A nanobody against a DNA-binding protein from the Bacillus cereus group

A tyrosine on a helix marked this site, with acidic residues on one side of it, a proline on the other and a lysine-bearing loop nearby. It belonged to our target, a DNA-binding protein from the Bacillus cereus group, or possibly one domain of it.

The target sequence: MNIQLEPSDIDVIVETIVGKLYEKLAPQMVELIGDLMQPDELLDKQRVYKEVFNCTATTFEDLYYSRPDFPVFDPGVRPDGSKAKLRFSRKAIEKWIAENGKTRSELF

The starting nanobody: DVQLQESGGGLVQAGGSLRLSCAASGSISSLDIIGWWRQAPGKEREFVARINRSGITTLADSVKGRFTISIDSAENTLALQMNRLKPEDTAVYYCFALDDSRYWGQGTQVTVSS

Computed backbone of the complex, before any changes:
């Protein structure tokens, strides 16, 4: 004897699946929305190696900053003619990390 | 401010060699990075080579095996040894430095004839 699902049984199954999908995806969606809405932050070099890479200045300079595609923001010349200090976009660096991580982990 | 002065450019036959130098107004060993970019007519500036204060070098793929970058601490100069030159290497070569800011030299012309 086959038991058929009531329409209300289907609704419960759908709600359970949607609820479980929401629980798995919501933290990722909240993080993504937070990243998109968070304003970019211009860091100095010290904050880059301490806060983004969690490493020493020498390690940062040798492994990451030495790479020619490492993102650097040059504000240019101030109104008084002096050169502004280099800045580092947090979002650009995080994107750079993600791109280099994927590329290396997907060889072959 | 760091002042950079290039020298050693010129005309050379394909397959030949040339050595560029860059003199800096301050101690080169105190800079975060020093290196070379180049710009061919009608093209964007292109990375060539750089060296950090630990001696870690990075070269563009197009020049690996042909170019060598080095620092002469006694002369306080950056050098770019260019071997097996190709017409495609024809460009104005700029010395650059990164410290708290980015600095450029005036550039030196390298012309490689076929």
């Amino acid at each position: 004897m086959n038991i058929q699902l009531e329409p209300s049984d289907i609704d419960v199954i759908v709600e359970t699946i949607v609820g479980k999908l929401y629980e798995k995806l919501a933290p990722q969606m909240v993080e993504l929305i937070g990243d998109l809405m968070q304003p970019d932050e211009l860091l100095d070099k010290q904050r880059v190696y301490k806060e983004v890479f969690n490493c020493t200045a020498t390690t940062f300079e040798d492994l990451y900053y030495s790479r020619p595609d490492f993102p650097v923001f040059d504000p240019g010349v101030r109104p008084d003619g002096s050169k502004a200090k280099l800045r580092f976009s947090r979002k650009a660096i995080e994107k750079w990390i993600a791109e280099n991580g994927k590329t290396r982990s997907e060889l072959f | 401010d760091v002042q950079l002065q290039e020298s050693g450019g010129g005309l050379v036959q394909a397959g030949g060699s040339l050595r560029l130098s860059c003199a800096a107004s301050g101690s080169i060993s105190s800079l975060d990075i020093i290196g070379w970019w180049r710009q061919a007519p009608g093209k964007e500036r292109e990375f060539v080579a750089r060296i950090n204060r630990s001696g870690i070098t990075t070269l563009a793929d197009s020049v690996k095996g042909r170019f060598t970058i080095s620092i002469d601490s006694a002369e306080n100069t950056l050098a770019l040894q260019m071997n097996r030159l190709k017409p495609e290497d024809t460009a104005v070569y700029y010395c650059f430095a990164l410290d708290d800011s980015r600095y450029w030299g005036q550039g030196t012309q390298v012309t490689v004839s076929s």

Numbering ran sequentially along each chain, without an antibody scheme. Nothing was measured: every structure and outcome came from a prediction model.

At the outset, the nanobody's CDR1 lay against target Y65, CDR2 faced the acidic E61 and D62, and CDR3 followed the target loop from K83 to L86. Each variant was made from the current lead and compared with it.

Variant 1. S54->Y + R102->S was predicted to be strongly deleterious. In CDR2, S54 had hydrogen-bonded to target D62. In CDR3, R102 had rested against target D74 and bonded through its backbone to K83. The model could not place the variant reliably, and this comparison could not separate the mutations.

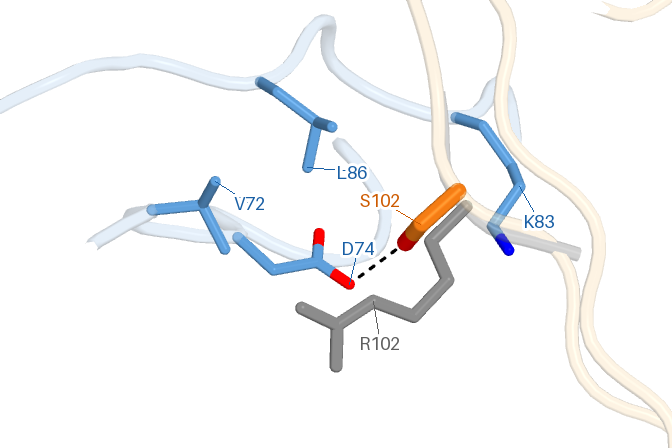
R102->S near target V72, D74, K83 and L86, with the old side chain gray, the new one orange and target residues blue. In every panel, a dashed line is a polar contact in that particular model; the text counts only contacts that most of the models share.

Variant 2. With S54->E, the nanobody was far less likely to bind, by the model. No dependable complex emerged. Glutamate removed the hydroxyl that had bonded to target D62 and probably brought negative charge too close to that acidic patch.

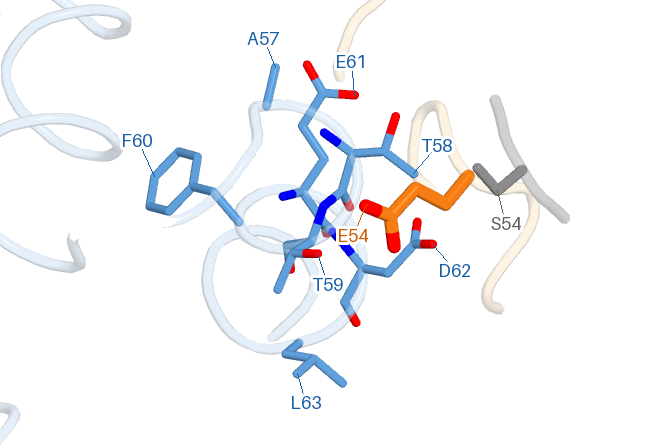
S54->E laid onto the earlier pose, near target T58, E61 and D62.

Variant 3. For S101->P + R102->K in CDR3, the prediction was severely deleterious. S101 had hydrogen-bonded to the backbone of target A84, and the new arrangement was uncertain. Proline lacks a hydroxyl and constrains the backbone, while lysine keeps arginine's charge, but neither was tested alone.

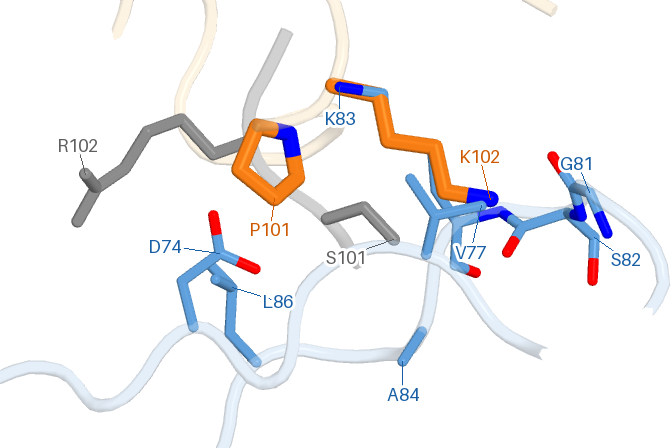
S101->P + R102->K laid onto the earlier pose, near target D74, K83 and A84.

Variant 4. Y103->E, also in CDR3, made binding much less likely in the model. The tyrosine had lain against target K83. Glutamate might have paired with that lysine, yet no credible pose formed, suggesting that the ring's broad surface mattered more than an opposite charge.

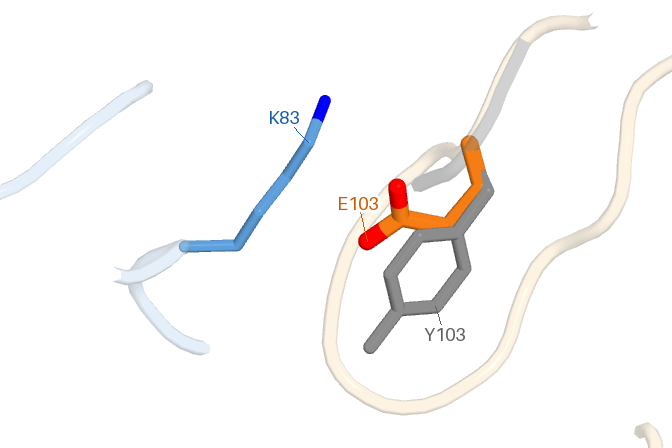
Y103->E laid onto the earlier pose, beside target K83.

Variant 5. S54->Y alone was predicted to be highly deleterious. The bond to target D62 gave way to an uncertain complex, so this mutation could have accounted for variant 1. Both replacements were larger than serine, hinting at limited room.

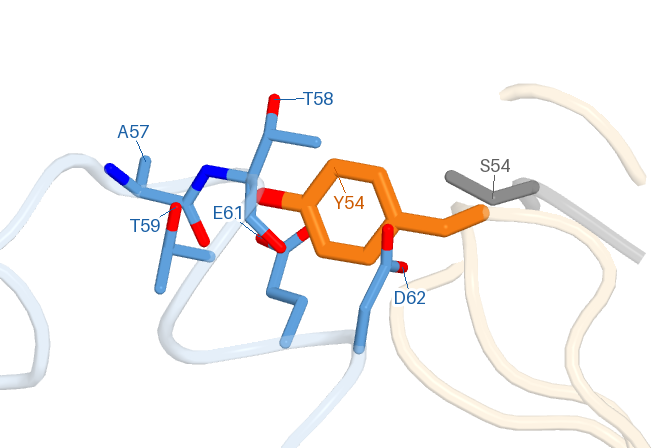
S54->Y laid onto the earlier pose, near target T58, E61 and D62.

Variant 6. D32->I + I33->V in CDR1 was predicted to be beneficial and became the current lead. D32 had touched target Y65 and formed a salt bridge with K45, but sat near the like-charged E61. Isoleucine nestled against E61 and Y65, plausibly relieving that repulsion, while residue 33 moved from Y65 to S66. The pose shifted: nanobody D1 reached target S82 and K83, N52 lost its hydrogen bonds to E61 and D62, and R50 lost its bond to the Y65 backbone. Neither mutation could yet take the credit.

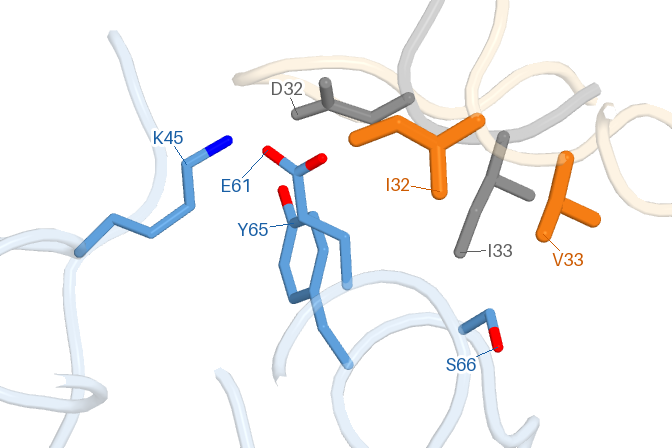
D32->I + I33->V among target K45, E61, Y65 and S66.

Variant 7. The model rated S101->R far less likely to bind. Serine had fitted against target K83 while bonding to the A84 backbone. The variant had no trustworthy pose, perhaps because a long, positive side chain suited neither the space nor the neighboring lysines.

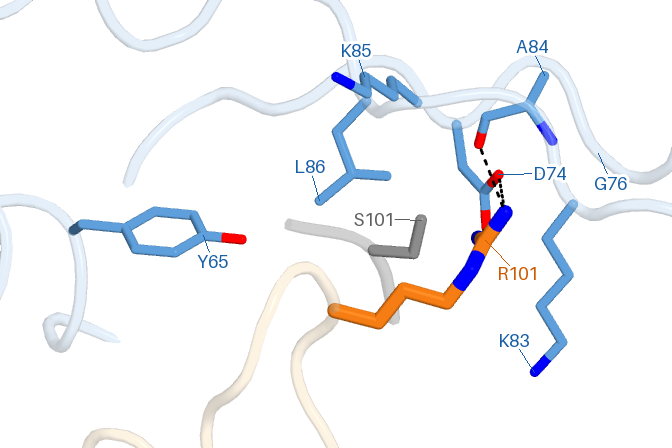
S101->R near target K83, A84 and K85.

Variant 8. I32->D, a reversion, was predicted to be sharply deleterious. Isoleucine's contact with target E61 and Y65 gave way to an unresolved interface. With V33 retained, this isolated position 32 and showed that isoleucine mattered in that background, probably as an uncharged surface beside E61.

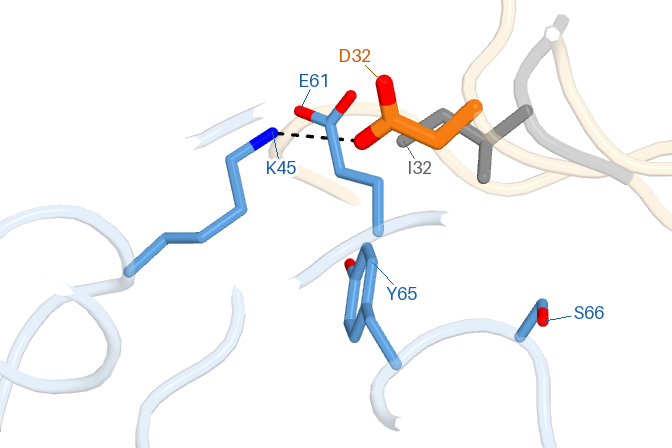
I32->D near target K45, E61 and Y65.

Variant 9. L98->I in CDR3 left the nanobody less likely to bind, by the model. Both side chains touched target Y65, but framework W37 lost target P68, while nanobody R50 gained contact with R67. Branching nearer the backbone may have altered how the surfaces met.

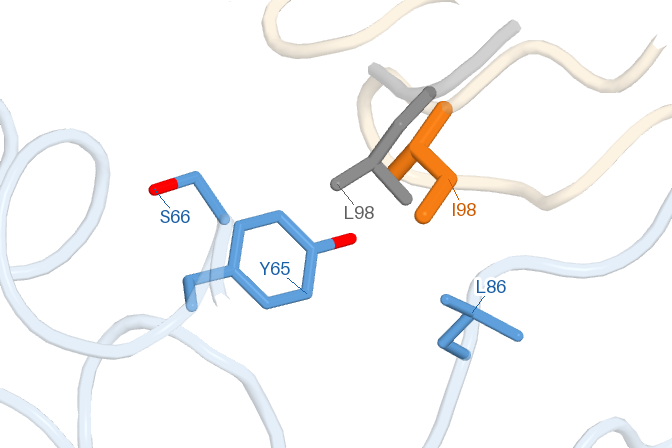
L98->I near target Y65, S66 and L86.

Variant 10. The predicted effect of D99->K was deleterious. This CDR3 position kept its backbone hydrogen bond to target Y65, but its neighbor D100 lost salt bridges with target K45 and K85. The side chain may have acted indirectly, by shaping the loop.

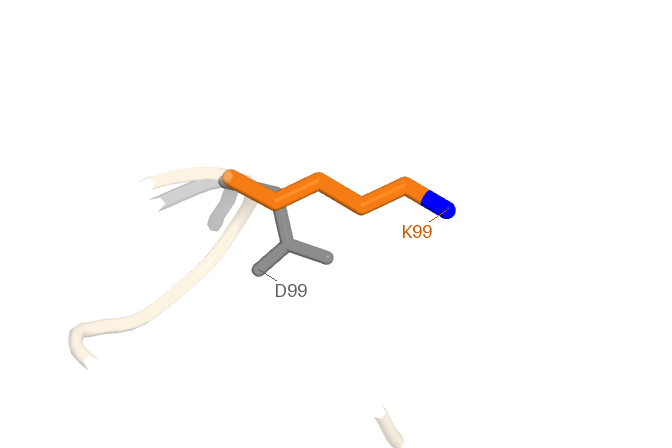
D99->K, with no target residue close enough to be drawn.

Variant 11. R102->E was more likely to bind, by the model, and took over as the current lead. Arginine had been lying against target V72 and L86. Glutamate kept the L86 contact and the backbone bond to K83, but lost V72 and sat near the like-charged D74. Those contacts did not explain the gain.

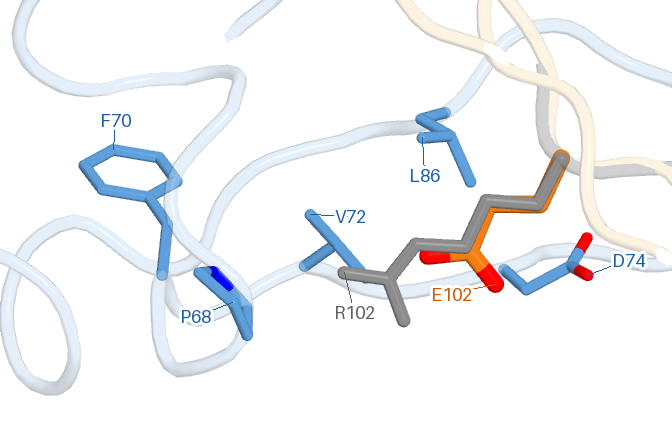
R102->E near target V72, D74 and L86.

Variant 12. D100->W + S101->T came out strongly deleterious in the prediction, with no reliable placement. D100 had formed salt bridges with target K45 and K85 and paired backbone to backbone with L86, while S101 had bonded to A84. Lost charge and added bulk were plausible causes, though the mutations were not separated.

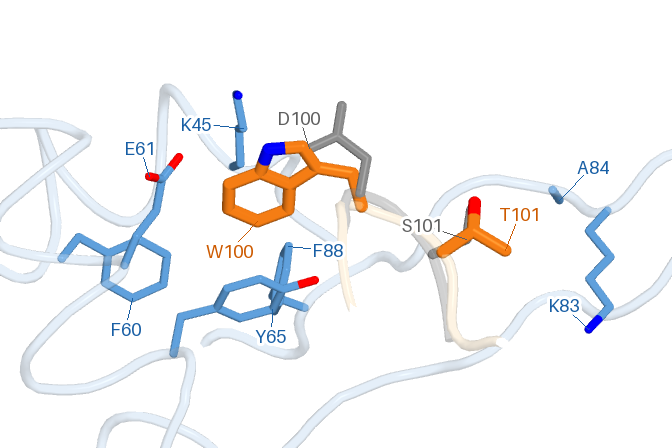
D100->W + S101->T near target K45, Y65, K83 and A84.

Variant 13. After R53->Y in CDR2, modelled binding was much less likely. Arginine had formed salt bridges with target E61 and D62. A neutral ring could not supply these, which probably explained why the model found no convincing complex.

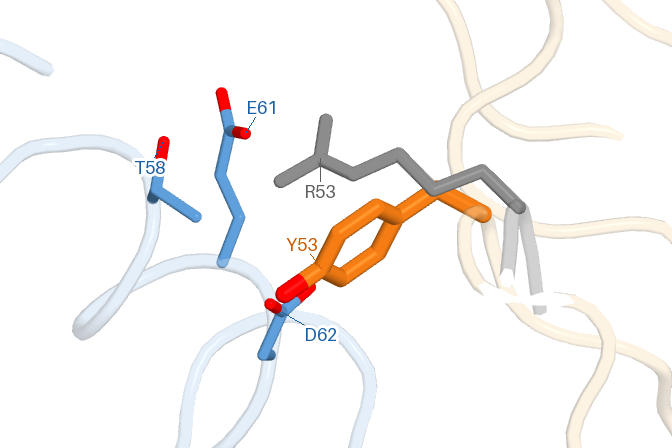
R53->Y laid onto the earlier pose, near target T58, E61 and D62.

Variant 14. D99->F was predicted to be deleterious. The backbone bond to target Y65 survived, and nanobody D100 no longer sat near the like-charged E61, so the contacts offered no explanation. As with lysine, an effect on loop shape was possible.

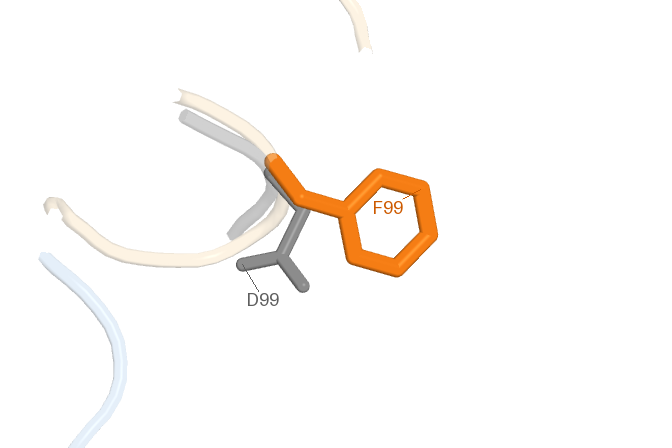
D99->F, with no target residue close enough to be drawn.

Variant 15. By the model, L98->F was far less likely to bind. Leucine had rested on target Y65, whereas the phenylalanine variant could not be positioned with confidence. Together with the isoleucine result, this suggested that shape mattered here beyond hydrophobicity.

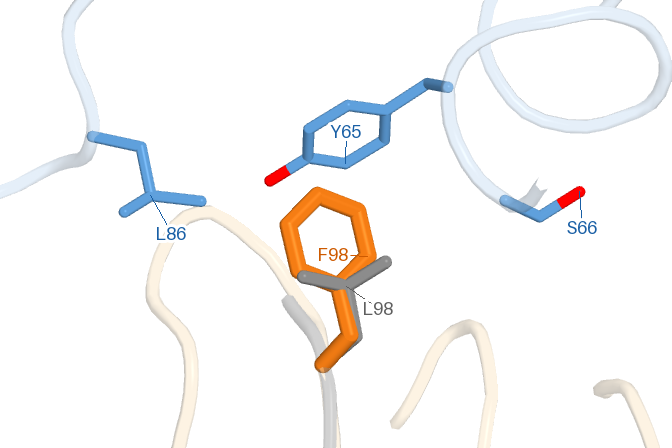
L98->F laid onto the earlier pose, near target Y65, S66 and L86.

Variant 16. R50->H in CDR2 was predicted to be beneficial, making it the current lead. Arginine had hydrogen-bonded to the backbone of target S66; histidine instead lay against P68. A compact ring may have suited the proline, which nanobody W37 and F47 also touched.

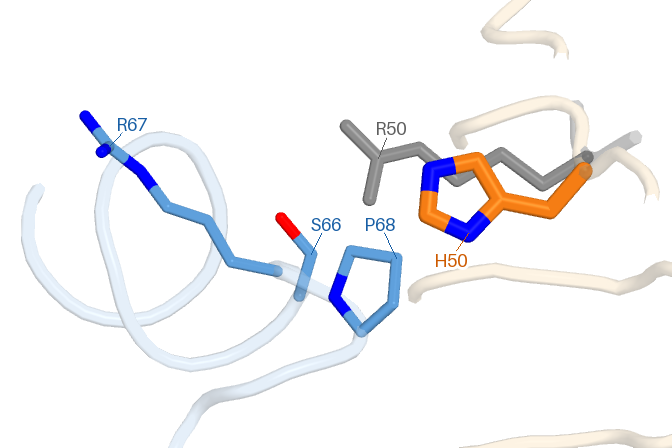
R50->H beside target S66, R67 and P68.

Variant 17. I32->P made the nanobody less likely to bind, according to the model. Proline still touched target E61 but lost Y65. Nanobody V33 gained contact with S66, and D100 moved away from E61, yet these changes apparently did not make up for leaving the tyrosine.

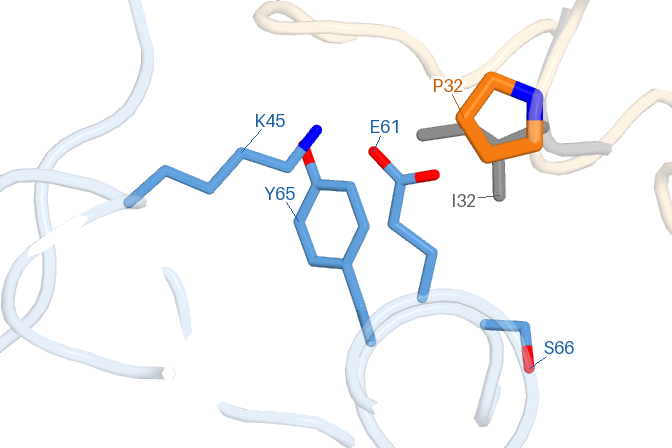
I32->P near target E61, Y65 and S66.

The best design was therefore variant 16, carrying D32->I + I33->V + R50->H + R102->E. By the model, it was far more likely to bind than the start, and its interface was confidently predicted.

The final sequence: DVQLQESGGGLVQAGGSLRLSCAASGSISSLIVIGWWRQAPGKEREFVAHINRSGITTLADSVKGRFTISIDSAENTLALQMNRLKPEDTAVYYCFALDDSEYWGQGTQVTVSS

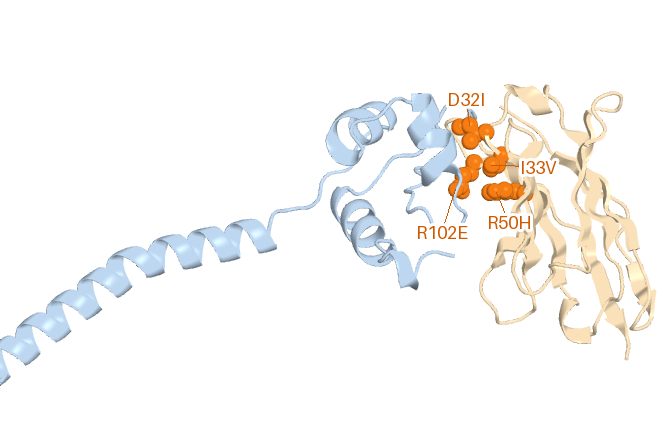
The final complex, with the target pale blue, the nanobody pale orange and side chains that differ from the start as orange spheres.

What did this target want from a binder? Around target Y65, the predictions favored aliphatic side chains of a particular shape, I32 and L98. At target P68, they favored rings: H50, alongside W37 and F47, which were never varied. The acidic E61 and D62 were best met by a positive R53, with a small serine at 54.

Along the target's K83 to L86 loop, the favored CDR3 combined backbone hydrogen bonds with a small S101, an aromatic Y103 against K83, and an acidic D100 reaching K45 and K85. Aspartate at 99 and glutamate at 102 were also preferred, for reasons the contacts left unclear.

The predictions argued against aspartate or proline at 32 beside V33, loss of the charge at 53, larger residues at 54 or 101, reshaping L98, and trading Y103 for an acid.